# Fitting a minibinder to UPF0235 protein MBEBAB_0597

The target is UPF0235 protein MBEBAB_0597: MTRLTVRLTPRGGADCIDGWETDAGGRPVLKVRVRAAPTDGQANAGLLVLIARTLKIPKSDVALARGASARVKTLEITGLSEAEIRARLDLDG

The starting design is an 84-residue minibinder: SNYYRRKLANAKSLEEAKRYIKEYLEENGIEVEEEESPDGMVSLVSPKGDYTVTVSLEGKIAVLGAEKKTKEKIEKLLRRLLGQ

This is the structural model for those sequences.
């Protein structure tokens, strides 16, 4: 499994990936907006769908590992290396 | 004075460090709330959730999502707190 750190903005007007930033620990953080979500659960579900679709992998291969009620979250990705995830996310967003 | 700097130097947990950083920011006009923090860093979120302040235990600072002026203000305050 490969971990992917994201910062999720709910009610972002669109479902999209806005590029990368770096947290205080030096980890790359993917900026993600989702349209949906008056609730954390709805925002999280939208995030997982968007990531799976963007990476072109089954939704079941994307899991929320940490940060269910936080803006900065950790996802676990099955079946792709860190390099493969980066390559797919850096192609046409 | 260096009250918060001393408190941070003596903090015995991530939770203590987070509370002191939160209090310091609030005394300087920056409202933040505690949230679940990634391993090895403090994470504080704005009340509306539009930005996140991260500070590593080694003293590195990143403000995620804030407008430029807000980011620069928070970074300046935290650099002062951390002696940078």
């Amino acid at each position: 499994m490969t971990r992917l750190t994201v910062r999720l903005t709910p009610r972002g007007g669109a479902d999209c990936i806005d590029g990368w930033e770096t947290d205080a620990g030096g980890r790359p953080v993917l900026k993600v907006r989702v349209r949906a979500a008056p609730t954390d659960g709805q925002a999280n579900a939208g995030l997982l769908v968007l990531i799976a679709r963007t990476l072109k992998i089954p939704k079941s291969d994307v899991a929320l590992a940490r940060g269910a009620s936080a803006r900065v979250k950790t996802l676990e990705i099955t079946g792709l290396s860190e390099a493969e995830i980066r390559a797919r996310l850096d192609l046409d967003g | 004075s260096n009250y918060y700097r001393r408190k941070l130097a003596n903090a015995k947990s991530l939770e203590e460090a987070k509370r002191y950083i939160k209090e310091y920011l609030e005394e300087n006009g920056i409202e933040v709330e505690e949230e679940e923090s990634p391993d090895g860093m403090v994470s504080l979120v704005s009340p509306k959730g539009d930005y996140t302040v991260t500070v590593s235990l080694e003293g590195k600072i990143a403000v995620l999502g804030a407008e430029k002026k807000t980011k620069e203000k928070i970074e300046k305050l935290l650099r002062r707190l951390l002696g940078q």

The site combines target strands bearing Arg7, Glu21, Asp23, Arg27 and Arg66 with loops around Ala24 and Arg71. The binder lays strand positions 54, 56, 60, 62 and 64 along the target stretch from Glu21 to Ala24, while its acidic loop, Glu35 to Asp39, faces the arginines.

All structures and binding effects here come from computation; none was measured at the bench. Each mutant is built on, and compared with, the best design so far, the incumbent.

## The binder's sheet and its flanking loops

Replacing aspartate 39 and alanine 62 with glutamines brings a large predicted loss. In the incumbent, Asp39 forms a salt bridge with target Arg66 and a backbone hydrogen bond to Arg27, while Ala62 rests on target Asp23 and Ala24. The mutant has no reliable docking arrangement. Either the missing charge or crowding at position 62 could be responsible.

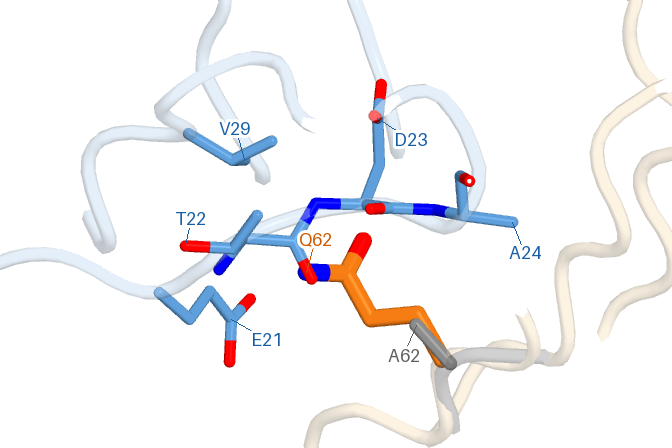
Alanine 62 to glutamine, overlaid on the earlier pose, with the old side chain gray, the new one orange, and target Glu21 to Ala24 and Val29 blue. Dashes in these pictures mark polar contacts in a single prediction; some don't hold up in repeat predictions, and the text doesn't count them.

With glycine 49 to tyrosine, alanine 62 to histidine and leucine 64 to asparagine, computed binding goes down sharply. Gly49 makes a backbone hydrogen bond to target Arg71, and Leu64 covers target Arg7, Glu21 and Asp23. The mutant cannot be placed with confidence, perhaps because rings replace two tiny residues while a hydrophobic contact turns polar.

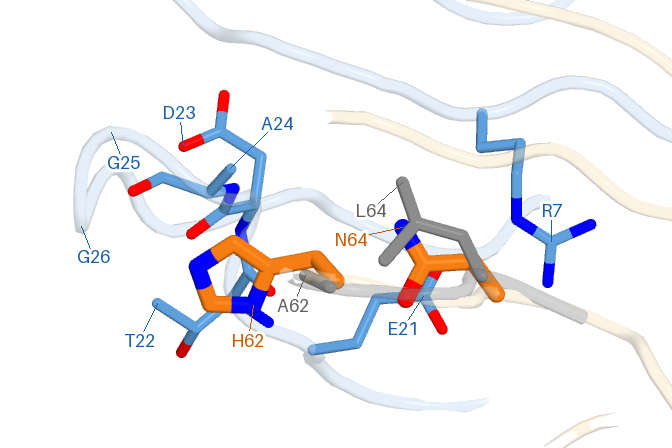
Leucine 64 to asparagine and alanine 62 to histidine, overlaid on the earlier pose near target Arg7, Glu21, Asp23 and Ala24.

Threonine 54 to glutamine gives a predicted gain and is carried forward. This strand position keeps its hydrogen bond to the backbone of target Ala24 and adds packing against Asp23. The longer side chain apparently does both jobs, outweighing the contacts that binder Lys60 loses with target Ala24 and binder Leu64 with target Asp23.

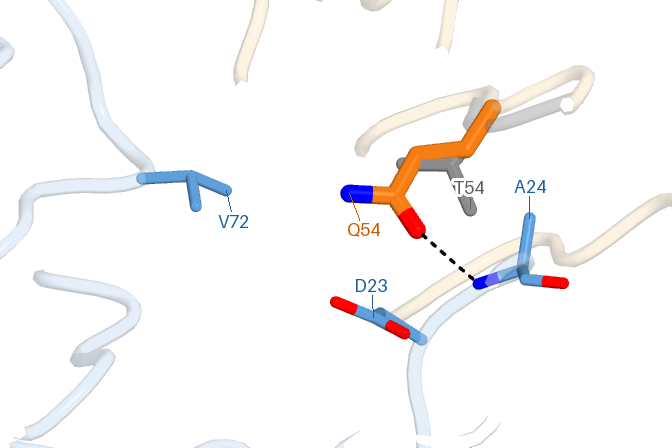
Threonine 54 to glutamine beside target Asp23, Ala24 and Val72.

## The acidic loop

Combining glutamate 35 to aspartate, aspartate 39 to phenylalanine and lysine 48 to aspartate produces a predicted loss. Asp35 preserves the contacts with target Ala70 and Arg71, and position 48 stays peripheral. Phe39 leans on target Arg27, but the salt bridges from binder positions 36 and 39 to target Arg66 both disappear, a plausible cost.

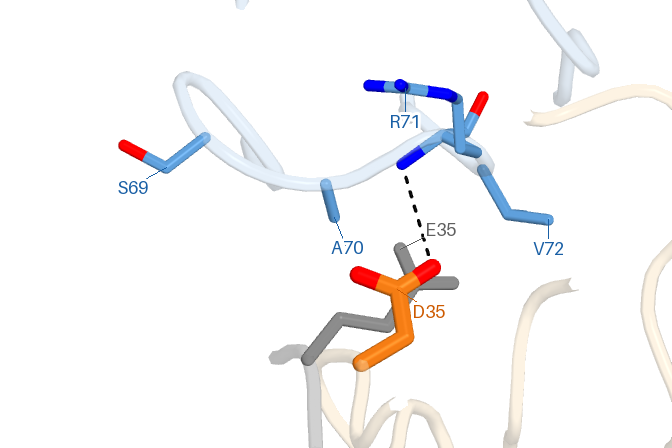
Glutamate 35 to aspartate against target Ser69 to Val72.

Aspartate 39 to phenylalanine alone sends computed binding far down. An aromatic ring cannot replace the charge pairing with target Arg66, and no trustworthy pose emerges. The same replacement costs less alongside Asp35 and Asp48, which suggests that its effect depends on the rest of the binder.

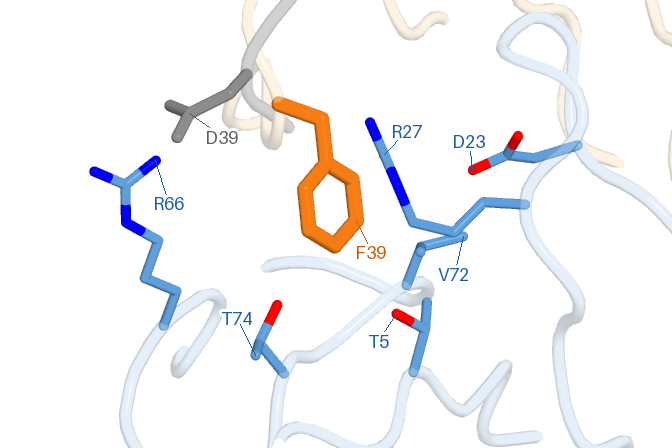
Aspartate 39 to phenylalanine among target Arg27, Arg66 and Thr74.

## Around target Arg7 and Asp23

A large predicted loss follows threonine 52 to tyrosine, glutamine 54 to asparagine and alanine 62 to threonine. Thr52 only grazes target Arg7, Arg71 and Val72, whereas Gln54 and Ala62 both sit against target Asp23 and Ala24. The mutant shortens the hydrogen-bonding side chain and adds bulk nearby, but its placement is too uncertain to separate these effects.

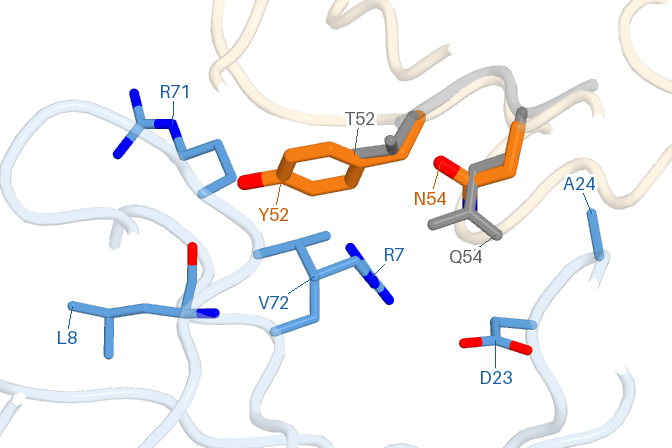
Threonine 52 to tyrosine and glutamine 54 to asparagine, overlaid on the earlier pose near target Arg7, Asp23, Ala24 and Arg71.

With glycine 49 to aspartate, lysine 60 to arginine and leucine 64 to isoleucine, computed binding goes up, and all three enter the incumbent. Ile64 keeps target Arg7 and Glu21 and regains Asp23. Arg60 skims target Ala24, and Asp49 has no steady partner. Their neighbor on the binder, Asp50, now forms salt bridges with target Arg7 and Arg71 and a backbone hydrogen bond to Arg7, while binder Glu36 and Ser37 lose their bonds to target Arg66. The benefit may be partly indirect, and no single replacement can claim it.

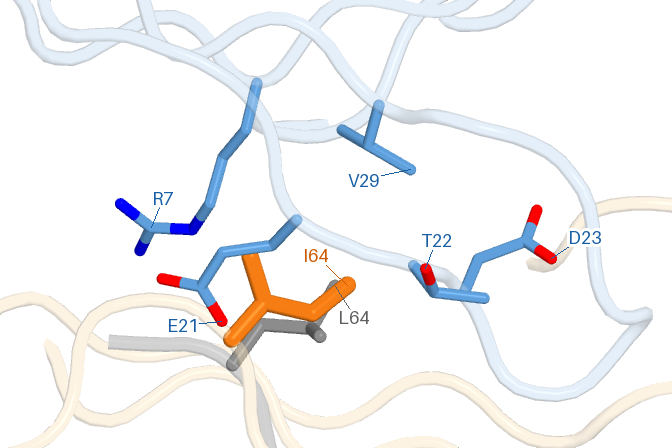
Leucine 64 to isoleucine facing target Arg7, Glu21, Asp23 and Val29.

Proline 38 to tyrosine, aspartate 39 to glutamate and alanine 62 to isoleucine together cause a large predicted loss. Tyr38 hardly reaches the target, and Glu39 retains the bridge to target Arg66. Ile62 touches target Asp23 but loses Ala24. The whole pose shifts, with binder Asp49 taking over the salt bridges of Asp50. A branched side chain may simply not fit where alanine does.

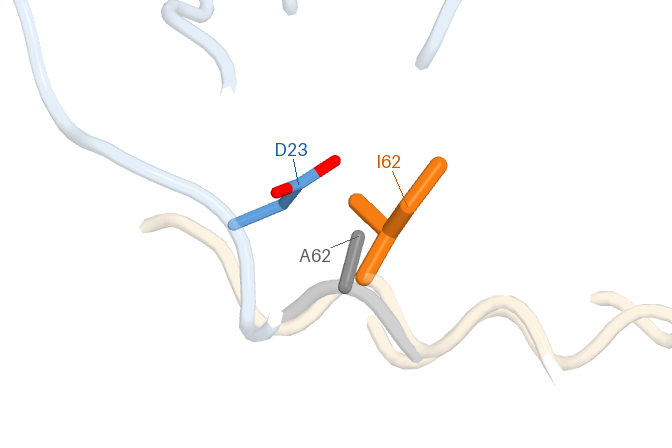
Alanine 62 to isoleucine at target Asp23, with the old binder overlaid on the new pose.

Changing glutamine 54 to methionine lowers computed binding. Met54 packs against target Asp23, as binder Met41 now does, but the hydrogen bond to the backbone of target Ala24 is gone. Methionine has similar reach without an amide, so the extra packing seems a poor substitute for that bond.

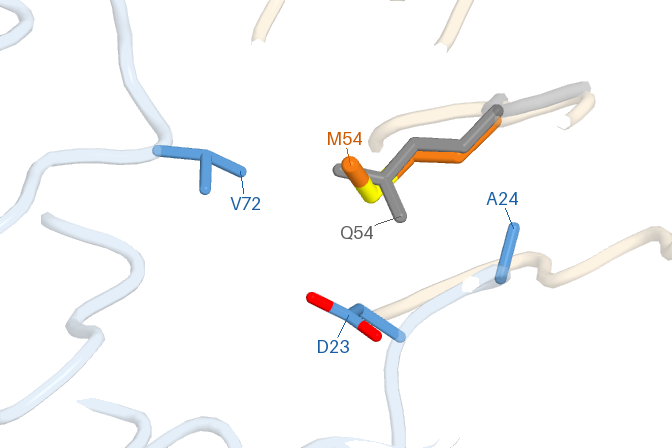
Glutamine 54 to methionine near target Asp23, Ala24 and Val72.

For glutamate 36 to proline, serine 43 to leucine and aspartate 50 to glutamate, the predicted loss is large. Neither Pro36 nor Leu43 holds a target contact. Asp50 engages target Arg7, Thr9 and Arg71, whereas the longer Glu50 merely brushes Arg7. Binder Asp49 picks up both arginines, but binder Glu35 slips off target Ala70, so the damage could lie in either loop.

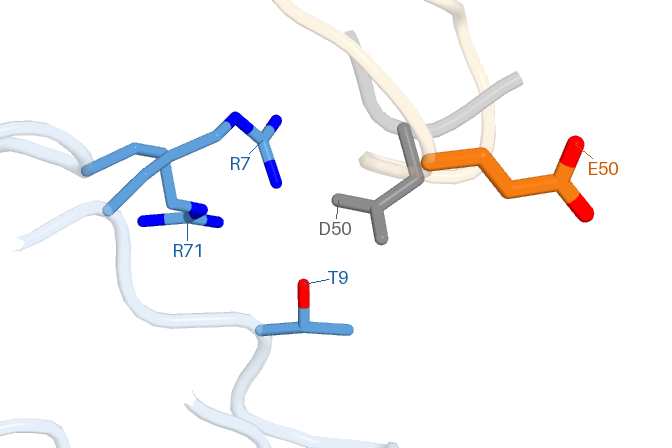
Aspartate 50 to glutamate with target Arg7, Thr9 and Arg71.

## Around target Ala24

Methionine 41 to tyrosine, serine 56 to isoleucine and glycine 65 to arginine drive computed binding steeply down. Met41 and Ser56 both lie against target Ala24, and Gly65 makes a backbone hydrogen bond to target Glu21. Every replacement is larger, so crowding is plausible, although there is no dependable pose to confirm it.

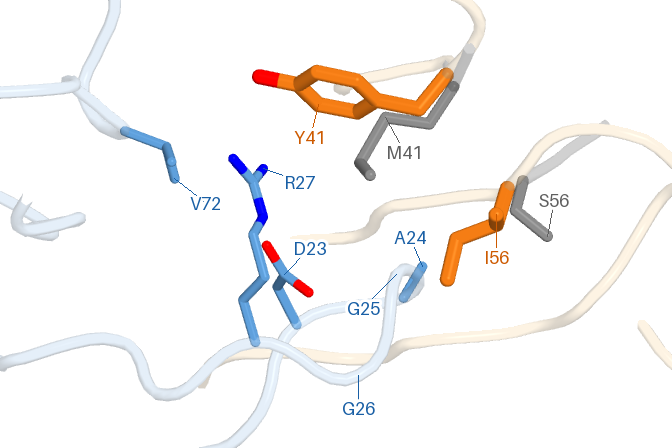
Methionine 41 to tyrosine and serine 56 to isoleucine, overlaid on the earlier pose around target Asp23 to Arg27.

Arginine 60 to leucine, on its own, is a large predicted loss. Both side chains make only glancing contact with target Ala24, so local packing does not explain it. Farther off, binder Asp50 releases target Arg7 and Arg71, and binder Asp49 partly takes its place. The charge or polarity at position 60 may matter indirectly.

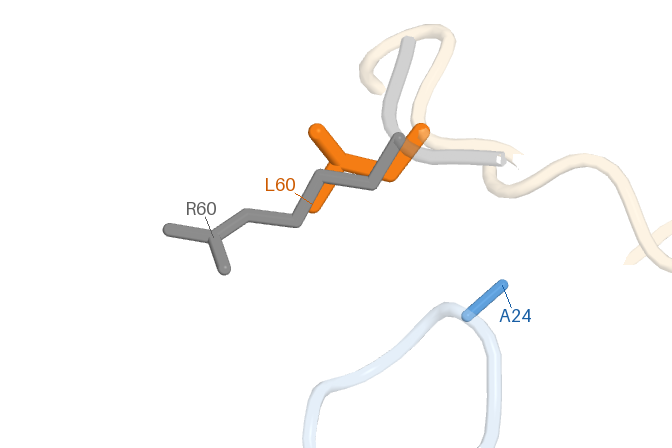
Arginine 60 to leucine next to target Ala24.

Shortening glutamine 54 to asparagine takes computed binding far down. Asn54 touches target Ala24 without hydrogen bonding to its backbone, and a new contact between binder Met41 and target Asp23 does not compensate. The amide is still present, but one methylene less probably leaves it out of reach.

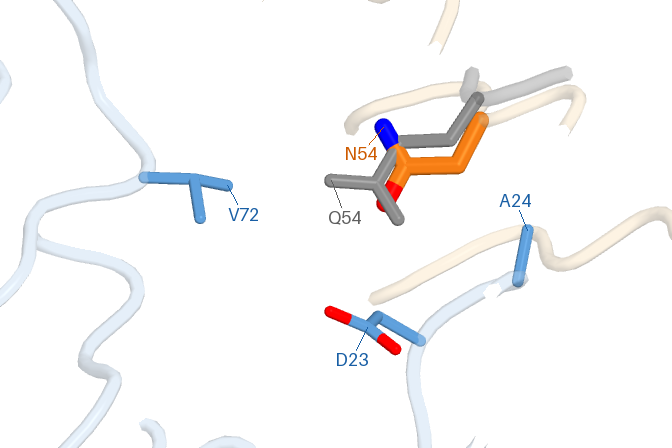
Glutamine 54 to asparagine beside target Asp23, Ala24 and Val72.

Glutamine 54 to valine with serine 56 to valine also yields a large predicted loss. Both original side chains meet target Ala24, and the mutant finds no convincing pose. Valine suits a strand, but its side chain cannot supply the hydrogen bond of Gln54. The contribution of position 56 remains unresolved.

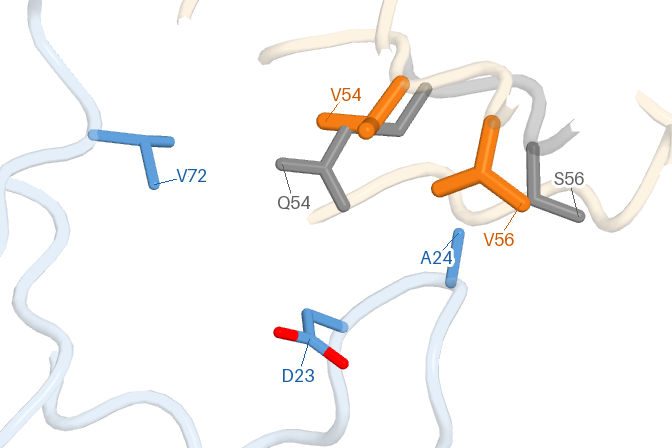
Glutamine 54 and serine 56 to valines, near target Asp23, Ala24 and Val72.

## The loops facing the target's arginines

Aspartate 39 to glutamate, methionine 41 to glutamine and arginine 60 to glutamate bring computed binding down. Glu39 loses the salt bridge to target Arg66, Gln41 gives up firm packing on target Ala24, and Glu60 remains marginal. Binder Ser37 recovers a backbone hydrogen bond to target Arg66, apparently too little to offset these changes.

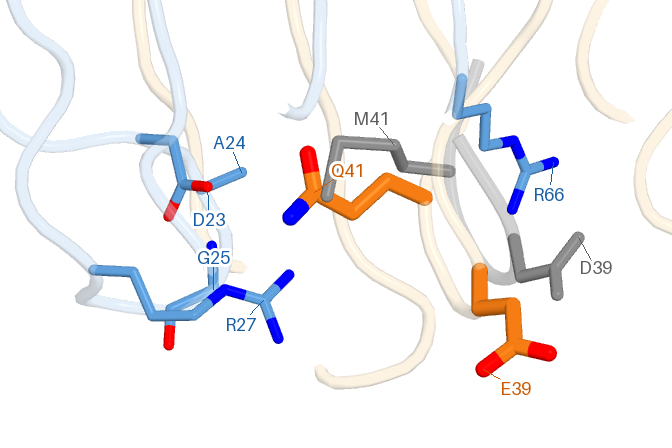
Methionine 41 to glutamine and aspartate 39 to glutamate, with target Asp23, Ala24, Arg27 and Arg66.

Glutamate 35 to aspartate with aspartate 39 to phenylalanine delivers a predicted gain and becomes the incumbent. Asp35 keeps target Ala70 and the hydrogen bond to the Arg71 backbone, and now also packs against Arg71. Phe39 trades the bridge to target Arg66 for packing on Arg27. Binder Asp50 lets go of its arginines, while binder Asp49 gains backbone hydrogen bonds to target Arg7 and Thr9 and touches Pro10.

The same pair is part of a predicted loss earlier, accompanied by Asp48 and lacking Asp49, Arg60 and Ile64. Its value therefore seems to depend on the surrounding sequence.

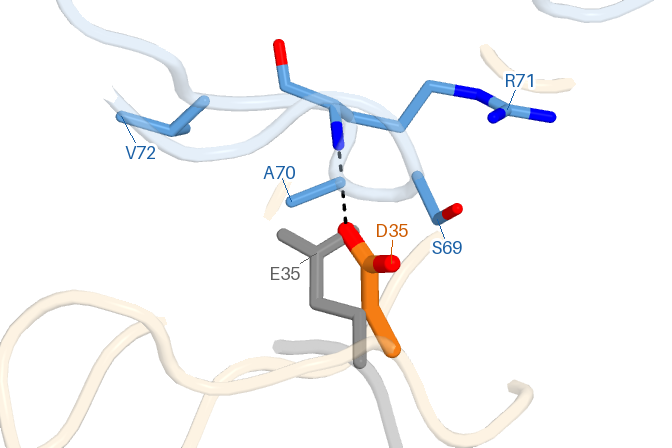
Glutamate 35 to aspartate alongside target Ser69, Ala70, Arg71 and Val72.

Reverting aspartate 49 to glycine makes computed binding go down. Glycine keeps the backbone hydrogen bond to target Arg7, but loses the salt bridges to Arg7 and Arg71, the bond to Thr9 and the packing on Pro10 and Arg71. New packing by binder Glu36, Phe39 and Val45 does not make up for it. This isolates Asp49 as useful in the present background.

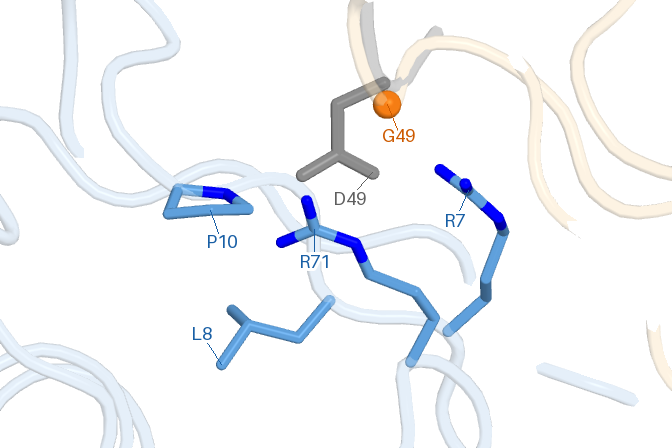
Aspartate 49 to glycine near target Arg7, Leu8, Pro10 and Arg71.

## The whole interface

The best design carries Asp35, Phe39, Asp49, Gln54, Arg60 and Ile64, a large predicted gain over the start, with a confidently modelled interface.

Its sequence is: SNYYRRKLANAKSLEEAKRYIKEYLEENGIEVEEDESPFGMVSLVSPKDDYTVQVSLEGRIAVIGAEKKTKEKIEKLLRRLLGQ

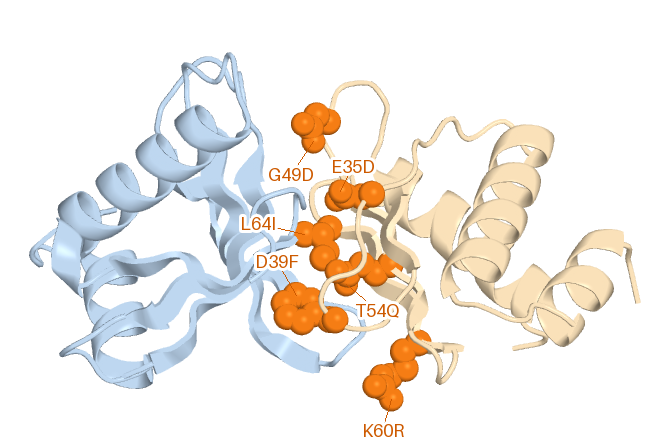
The final complex, with the target pale blue, the binder pale orange and side chains that differ from the start as orange spheres.

The predictions favor a binder that offers target Arg7 and Arg71 a loop carboxylate, here Asp49, and reaches the backbone of target Ala24 with Gln54. Close packing completes the sheet: a small Ala62 against target Asp23 and Ala24, and a hydrophobic Ile64 across target Arg7, Glu21, Asp23, Val29 and Lys31. Binder Met41 and Arg60 also flank target Ala24, while binder Thr52 and Gly65 hydrogen bond to target Arg7 and Glu21, respectively. Asp35 at target Arg71 and Phe39 on target Arg27 are favored as a pair in this setting.

They disfavor shortening position 54 or removing its amide, putting leucine at 60, and returning 49 to glycine. Added bulk at 56 or 62 also looks unwise, though that evidence comes only from combined replacements.